Nanobody recognition of a clostridial cell wall hydrolase

The target is a cell wall hydrolase from Clostridia: MNTTKAALSEQDIPMPVDEYEVLCKIVQAEAGNQDEKGKLLVANVVLNRVEHHVFPDTVTDVVFQDNGGVTQFAPTKNGAYTKSEVTIETMQAVNRALAGEDVSEGALYFKAGTENTWGNHEYLFSHGNHVFFK

The starting nanobody is: QVQLVESGGGLVQPGGRLRLSCAASGFTSYIYFYQWYRQSPGTERELVAAISGVFDLTDYGDSVKGRFTISRDNAKTTVYLEMNSLKPEDTATYYCSALISRGFYWGRGTQVTVSS

Backbone model:
């Protein structure tokens, strides 16, 4: 059996090393204590935003977005991002997301806790300590 | 086009050593992550070792810890697997893999056979 995942065809579009580092660090900071799927889901949300027209088009700008008044990623303001120490488990989950695995059902947001209502956003599901929304 | 080419496989006696190499070419991106996997007929592919230059992290499968060492050269285009204290159960096709841009790429594999 061919174990090579279907790569994007002619795509050798670089993701700069610092973008990969930012993605790994934010996933570690947000989901370091979550299972592999919980980490993959957070990576999916970040990448879904990068691909979505209402969000910035780089991982760094999505993660550090501070205009528009909406808190995007609390770890970027409370020190958890700076302190995060990426583990191999977090890297493996990020690598799955980068290779195209998306289990988020198109989620663009998540919140800690169990509350499944948030303004006009569509509730999708809960996993671990997070609730996911569109 | 991206190419990963493994070399260094062969026949070796139990207790022996081999050094596998994987040369990567045909890309313009930085490679964040290299892996070695192995597979014997009738089994699923097994992670052997992984290395990231971004975080200076390595990882090993439980069955090879302490015996195998993954490393890469300064140009970050070749990854190595030093295999020591080889056992018959290490017999497999060994595959190199790399995360490049948004996909994993795989080599064609190199055969390692550990037998008397």
């Amino acid at each position: 059996m061919n174990t090579t995942k279907a790569a994007l065809s002619e795509q050798d579009i670089p993701m700069p090393v610092d973008e990969y580092e930012v993605l790994c660090k934010i996933v570690q900071a947000e989901a370091g204590n979550q299972d592999e799927k919980g980490k993959l889901l957070v990576a999916n949300v970040v990448l879904n935003r990068v691909e979505h027209h209402v969000f910035p088009d780089t991982v760094t700008d999505v993660v550090f977005q501070d205009n528009g008044g909406v808190t995007q990623f609390a770890p970027t303001k409370n020190g958890a991002y700076t302190k995060s120490e990426v583990t191999i488990e977090t890297m493996q989950a990020v690598n799955r997301a980068l290779a195209g695995e998306d289990v988020s059902e198109g989620a663009l947001y998540f919140k800690a806790g169990t509350e499944n209502t948030w303004g006009n956003h569509e509730y999708l599901f809960s996993h671990g300590n997070h609730v996911f929304f569109k | 086009q991206v190419q990963l080419v493994e070399s260094g496989g062969g026949l070796v006696q139990p207790g022996g050593r081999l050094r596998l190499s994987c040369a990567a070419s045909g890309f313009t991106s930085y490679i964040y992550f290299y892996q070695w996997y192995r597979q014997s007929p009738g089994t699923e592919r097994e992670l052997v070792a992984a290395i990231s230059g971004v975080f200076d992290l390595t990882d090993y499968g439980d069955s090879v810890k302490g015996r195998f060492t993954i490393s890469r050269d300064n140009a970050k285009t070749t990854v190595y697997l030093e295999m020591n204290s080889l056992k018959p159960e290490d017999t497999a096709t060994y595959y190199c893999s790399a995360l490049i841009s948004r996909g994993f790429y795989w080599g064609r594999g190199t055969q390692v056979t550990v037998s008397s």

All structures and binding outcomes described here are computed predictions rather than measurements.

The first design pairs F27E in CDR1 with D59W in CDR2. Binder F27 has no steady target contact, while D59 rests against target I88. The design ranks worse than the starting nanobody, which remains the reference. W59 still meets I88, but the binder shifts and loses contacts with target P14, V17 and A99. The bulky indole may force this movement, though E27 could contribute without touching the target.

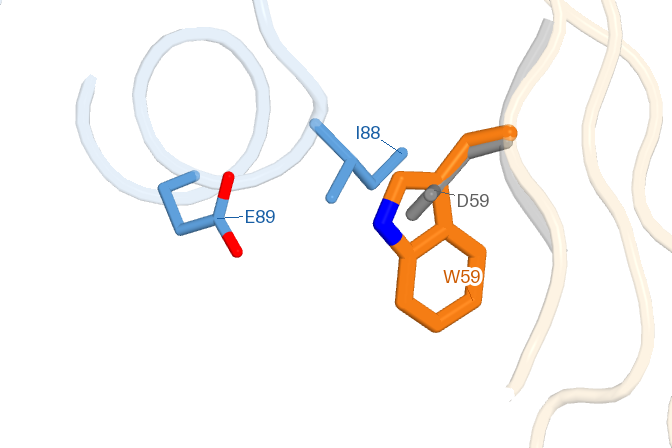
D59W near target I88 and E89, with the old binder overlaid on the new pose, the old side chain gray, the new one orange and target residues blue. Dashes in these pictures mark polar contacts in a single prediction; only those that persist from model to model count as bonds in the text.

Y105V replaces a CDR3 tyrosine that makes no consistent contact with the target. The swap is predicted to diminish binding. No reliable pose emerges, so contacts cannot explain the loss.

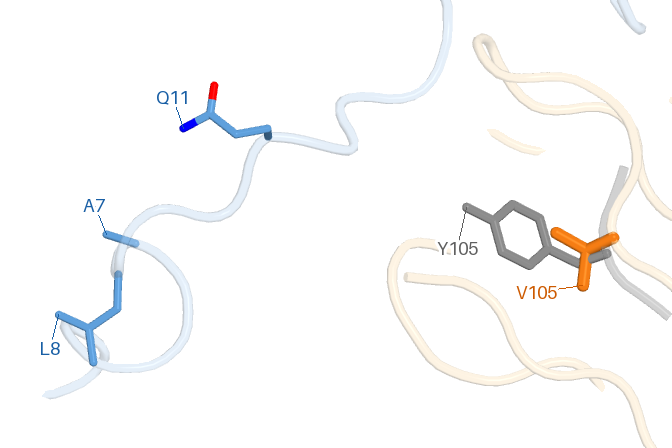
Y105V with target A7, L8 and Q11.

S101T and R102K alter neighboring CDR3 residues. S101 touches target D12 and hydrogen-bonds to the I13 backbone; R102 forms a salt bridge with target E51 and a hydrogen bond to the L98 backbone. This design is expected to be a weaker binder, and its placement is uncertain. Lysine may fail to reproduce arginine's bonding geometry, or threonine's branch may crowd the loop.

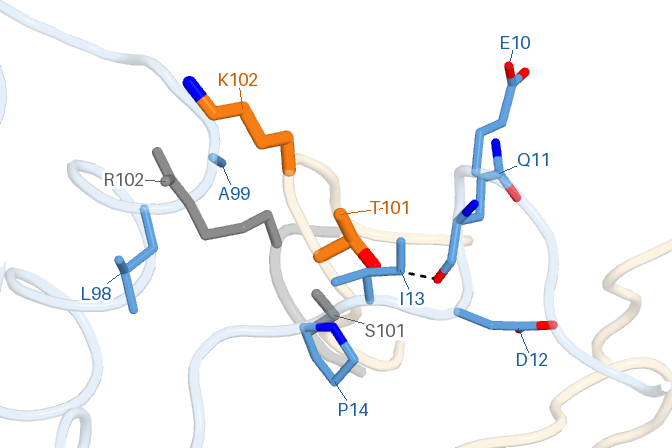
S101T and R102K with target D12, I13, L98 and their neighbors.

In CDR1, Y30I exchanges a ring lying against target V17 for a branched aliphatic group. The design is predicted to bind worse. It has no dependable pose, but isoleucine may lack the reach or flat face that tyrosine offers.

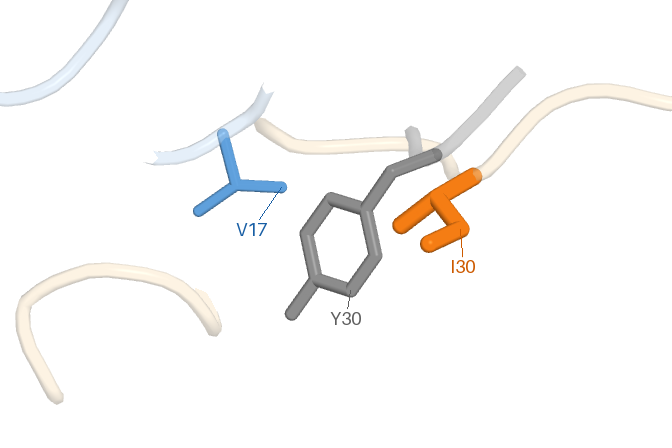
Y30I beside target V17.

Y32F and S101G each remove a hydroxyl. Binder Y32 lies against target M15, V17 and Y20 and hydrogen-bonds to the M15 backbone, while S101 meets target D12 and I13. The design ranks far better and becomes the reference. F32 keeps the hydrophobic contacts without the hydrogen bond, and G101 only grazes the target loop at I13 to M15. Binder S29 and Q35 gain hydrogen bonds to target D12 and Q92, respectively, and binder A50 meets target I88. A nonpolar ring and a less crowded CDR3 may let the surfaces settle together, although neither swap can be credited alone.

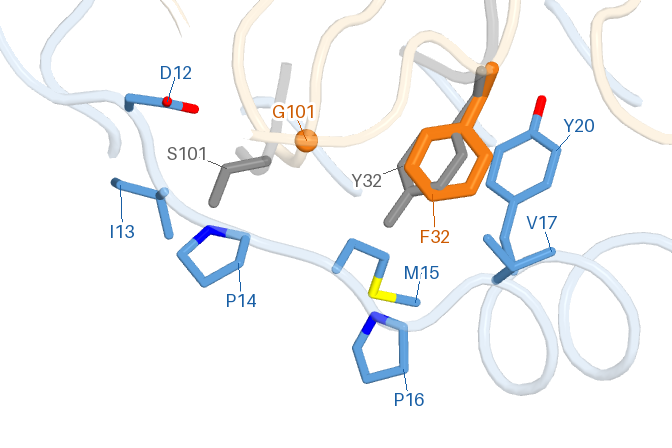
Y32F and S101G with target D12 through V17 and Y20.

G101R puts a long, charged side chain where glycine skims target I13, P14 and M15. It is predicted to diminish binding. R101 reaches target Q11, D12 and P14, but binder T28 and S29 lose their hydrogen bonds to D12. The added bulk probably disturbs the fit between this target loop and CDR1.

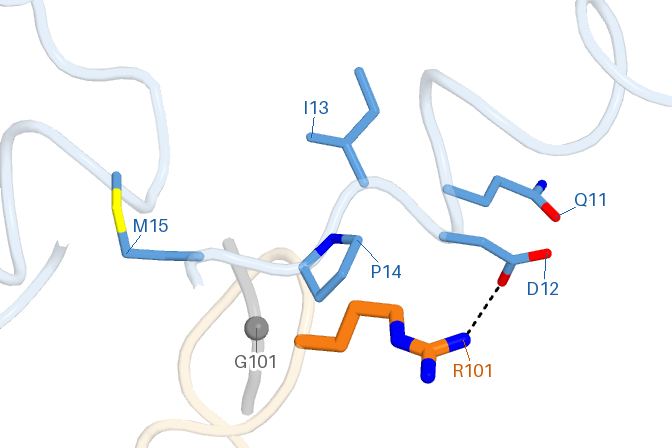
G101R with target Q11 through M15.

The next design combines S52W, at a serine touching target M91, with L99I, at a leucine touching target Y20 and N95. It is expected to be a far weaker binder and cannot be placed with confidence. Tryptophan may be too large for the space beside M91, though isoleucine's different branching could also matter.

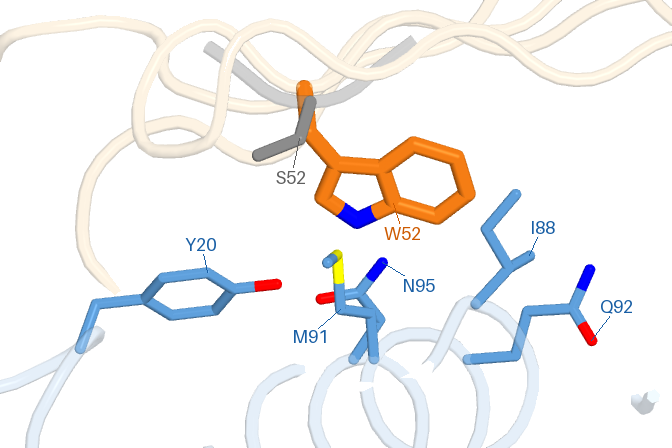
S52W with target Y20, I88, M91, Q92 and N95.

Q35L and F55H reverse the polarity of two binder sites. Q35 hydrogen-bonds to target Q92, and F55 nestles among target Y20, E21, C24, V86 and M91. The pair ranks far worse, with no trustworthy pose. Leucine's side chain cannot make the hydrogen bond, and histidine is probably a poor substitute in a largely nonpolar patch.

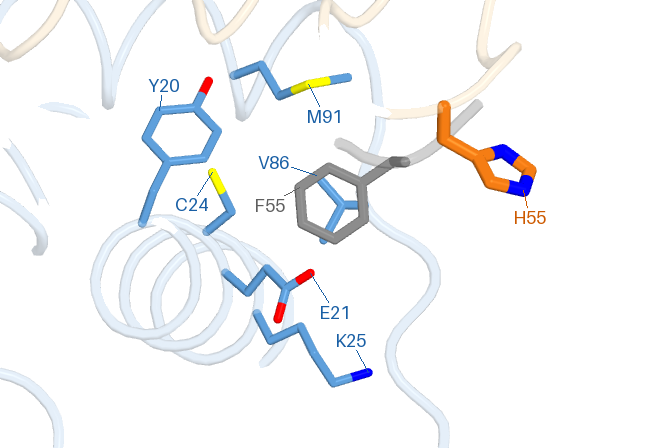
F55H overlaid on the reference pose, with target Y20, E21, C24, V86 and M91.

S29D changes a serine hydrogen-bonded to target D12, and I100F enlarges a residue that just brushes target I13. Together they are predicted to diminish binding. Both new side chains meet target P14, while the CDR1 bonds to D12 disappear and binder Y30 leaves target V17. Repulsion between the new aspartate and D12 is a plausible cause.

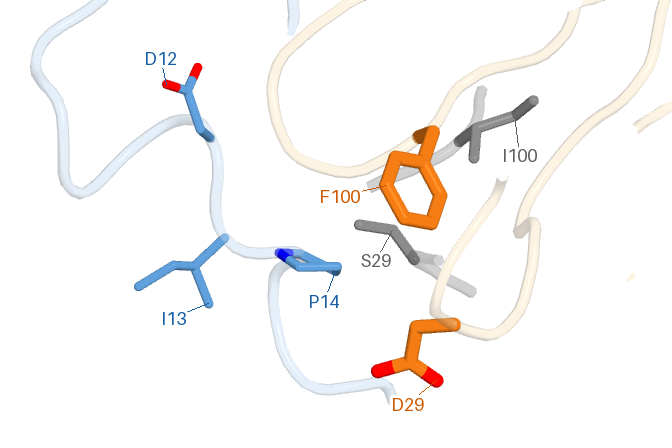
S29D and I100F with target D12, I13 and P14.

F33W comes with R102Y. Binder F33 touches target I88, M91, Q92 and N95; R102 now lies against target I13 and M15 and bonds to the I13 and L98 backbones. The design is predicted to bind worse. W33 keeps the same partners, whereas Y102 touches M15 and L98 without hydrogen bonding, and CDR1 loses its bonds to target D12. Either the missing arginine bonds or the larger ring at 33 may be responsible.

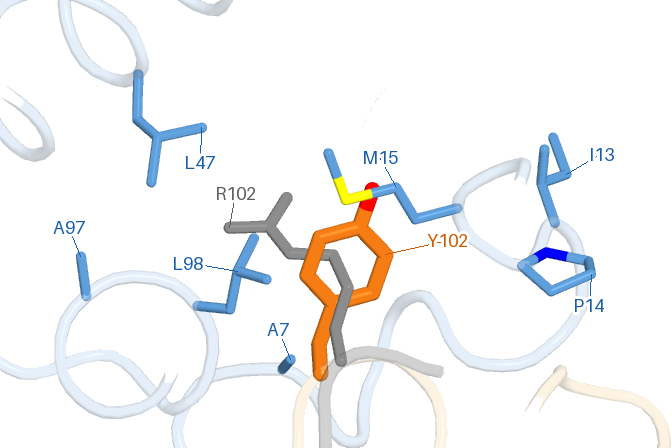
R102Y with target I13, M15, L98 and nearby residues.

F33L, made alone, shrinks the side chain facing target I88, M91, Q92 and N95. The swap is predicted to boost binding and is carried into the new reference. L33 retains only M91, but binder Y37 gains a hydrogen bond to target Q92, binder L99 reaches M91, and binder F27 meets target D12. Although some contacts with target Y20 and A99 are lost, the smaller residue seems to let its neighbors fit the helix better.

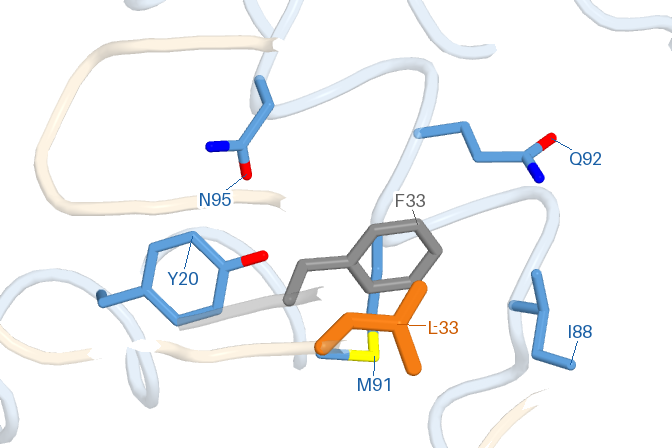
F33L with target Y20, I88, M91, Q92 and N95.

F32I removes the ring lying on target M15, V17 and Y20, while L99W enlarges a residue touching target M91 and N95. This design ranks worse. I32 keeps only Y20, and W99 bonds to target Q92 and spreads over N95, R96 and A99. The binder shifts, and its L33 leaves target M91. Tryptophan's new contacts apparently do not repay what is lost elsewhere.

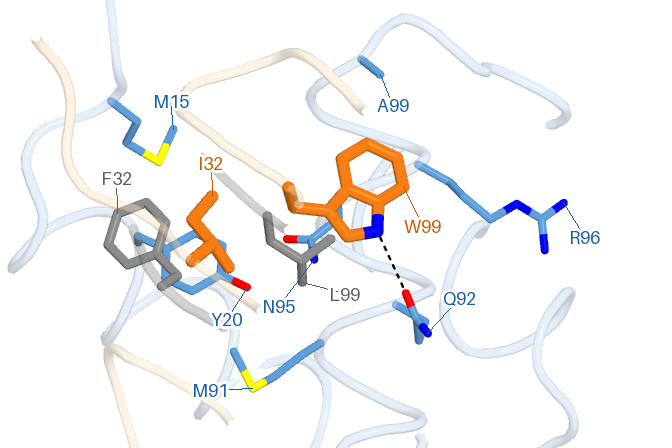
L99W and F32I with target M15, Y20, Q92, N95, R96 and A99.

G26Y adds a ring where the binder scarcely reaches target D12, and V54K puts a positive charge where valine touches target E21. The design is predicted to bind far worse. With no credible pose, there is no evidence of a salt bridge to E21. Lysine may fit poorly beside the nonpolar patch, or CDR1 may need glycine's backbone freedom.

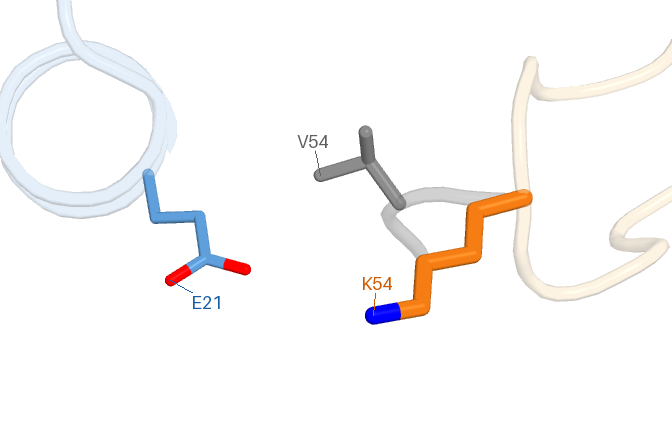
V54K overlaid on the reference pose, beside target E21.

Y105L replaces a tyrosine that, in the current reference, hydrogen-bonds to the backbone of target Q11. The result is expected to be a far weaker binder. L105 finds no steady partner, the pose moves, and hydrogen bonds to target Q92 and I13 are lost. Since valine also ranks worse where the tyrosine has no steady contact, the ring may help support the shape of CDR3.

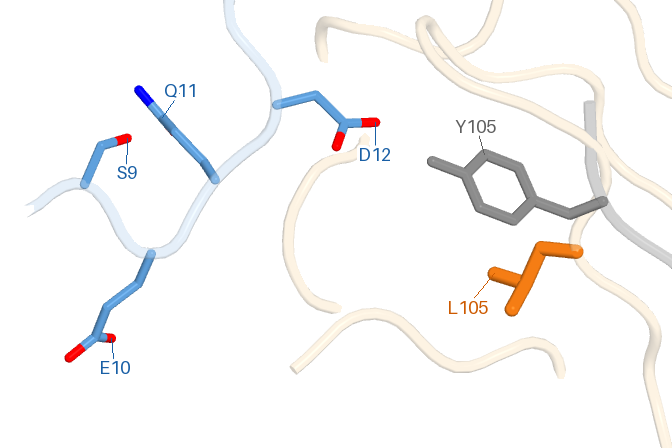
Y105L with target S9 through D12.

F32R introduces a charge at the position covering target M15, V17 and Y20. The design ranks far worse. In a shifted pose, R32 touches target Y20 and L98 but leaves M15 and V17, and CDR1 loses contacts with target D12. This hydrophobic surface probably offers too little compensation for drawing a charged group out of water.

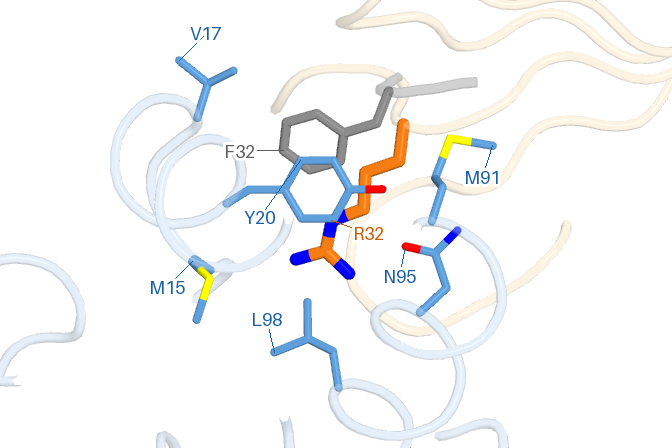
F32R with target M15, V17, Y20 and L98.

L57V shortens a CDR2 residue touching target T87 and I88, and L99F places a ring where leucine meets target M91 and N95. The design is predicted to bind better and becomes the reference. V57 keeps I88, while F99 lies against target N95 and L98. As the pose shifts, binder V54 gains target V17 and Y20 and binder F104 regains target A99, at the expense of contacts with target D12. Better nonpolar packing on the helices may outweigh that loss, but the swaps' contributions cannot be separated.

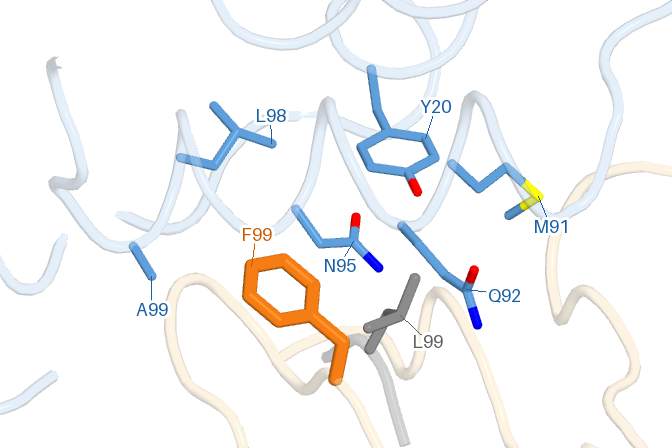
L99F with target Y20, M91, N95, L98 and A99.

F32S and L33H make adjacent binder residues polar; F32 covers target M15, V17 and Y20, and L33 touches target M91. The swaps are predicted to diminish binding. S32 keeps Y20 and bonds to target N95, and H33 bonds to target Q92 and N95. These hydrogen bonds, which compete with water, seem not to replace the lost hydrophobic contacts.

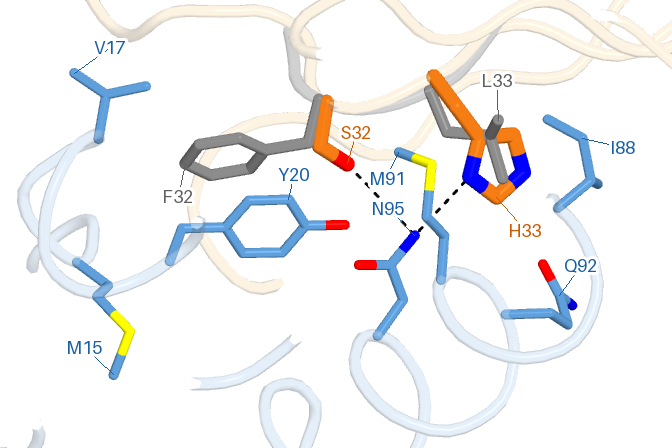
F32S and L33H with target M15, V17, Y20, M91, Q92 and N95.

S52L enlarges the serine beside target M91, and D59A trims the aspartate against target I88. The design ranks far worse and has no well-defined pose. As with tryptophan, crowding at binder position 52 is plausible, though both designs include a second swap.

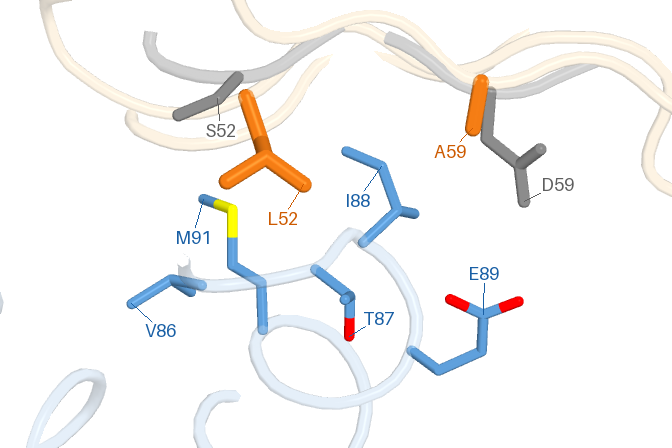
S52L and D59A overlaid on the reference pose, with target V86 through E89 and M91.

The best design overall carries Y32F, F33L, L57V, L99F and S101G. It has a confidently modelled interface and is expected to be a far stronger binder than the starting nanobody.

Its sequence is: QVQLVESGGGLVQPGGRLRLSCAASGFTSYIFLYQWYRQSPGTERELVAAISGVFDVTDYGDSVKGRFTISRDNAKTTVYLEMNSLKPEDTATYYCSAFIGRGFYWGRGTQVTVSS

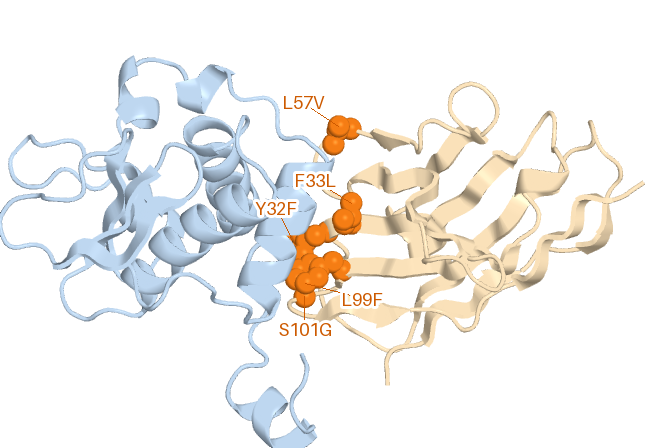
The final complex, with the target pale blue, the binder pale orange and side chains that differ from the start as orange spheres.

The predictions favor a binder that covers the target's nonpolar helical surfaces with carefully sized side chains. Phenylalanine suits binder position 32, against target M15, V17 and Y20; position 55, against target E21, C24, V86 and M91; and position 99, against target N95 and L98. At binder position 33, leucine is preferred to phenylalanine beside target M91. Around this core, binder Y30 and V54 cover target V17, binder A50, V57 and D59 meet target I88, binder F104 lies along target N95, R96 and A99, and binder Q35 supplies a hydrogen bond to target Q92.

The predictions also favor keeping binder positions 52 and 101 small and retaining R102 and Y105, although the latter two are not among the final design's main contacts. They disfavor charged or small polar residues at 32 and aliphatic replacements for Y30 or Y105. Paired swaps argue more tentatively against an acid near target D12 and against tryptophan at binder positions 33, 52, 59 or 99. Extra bulk or new hydrogen bonds are not expected to help when they cost the surrounding hydrophobic fit.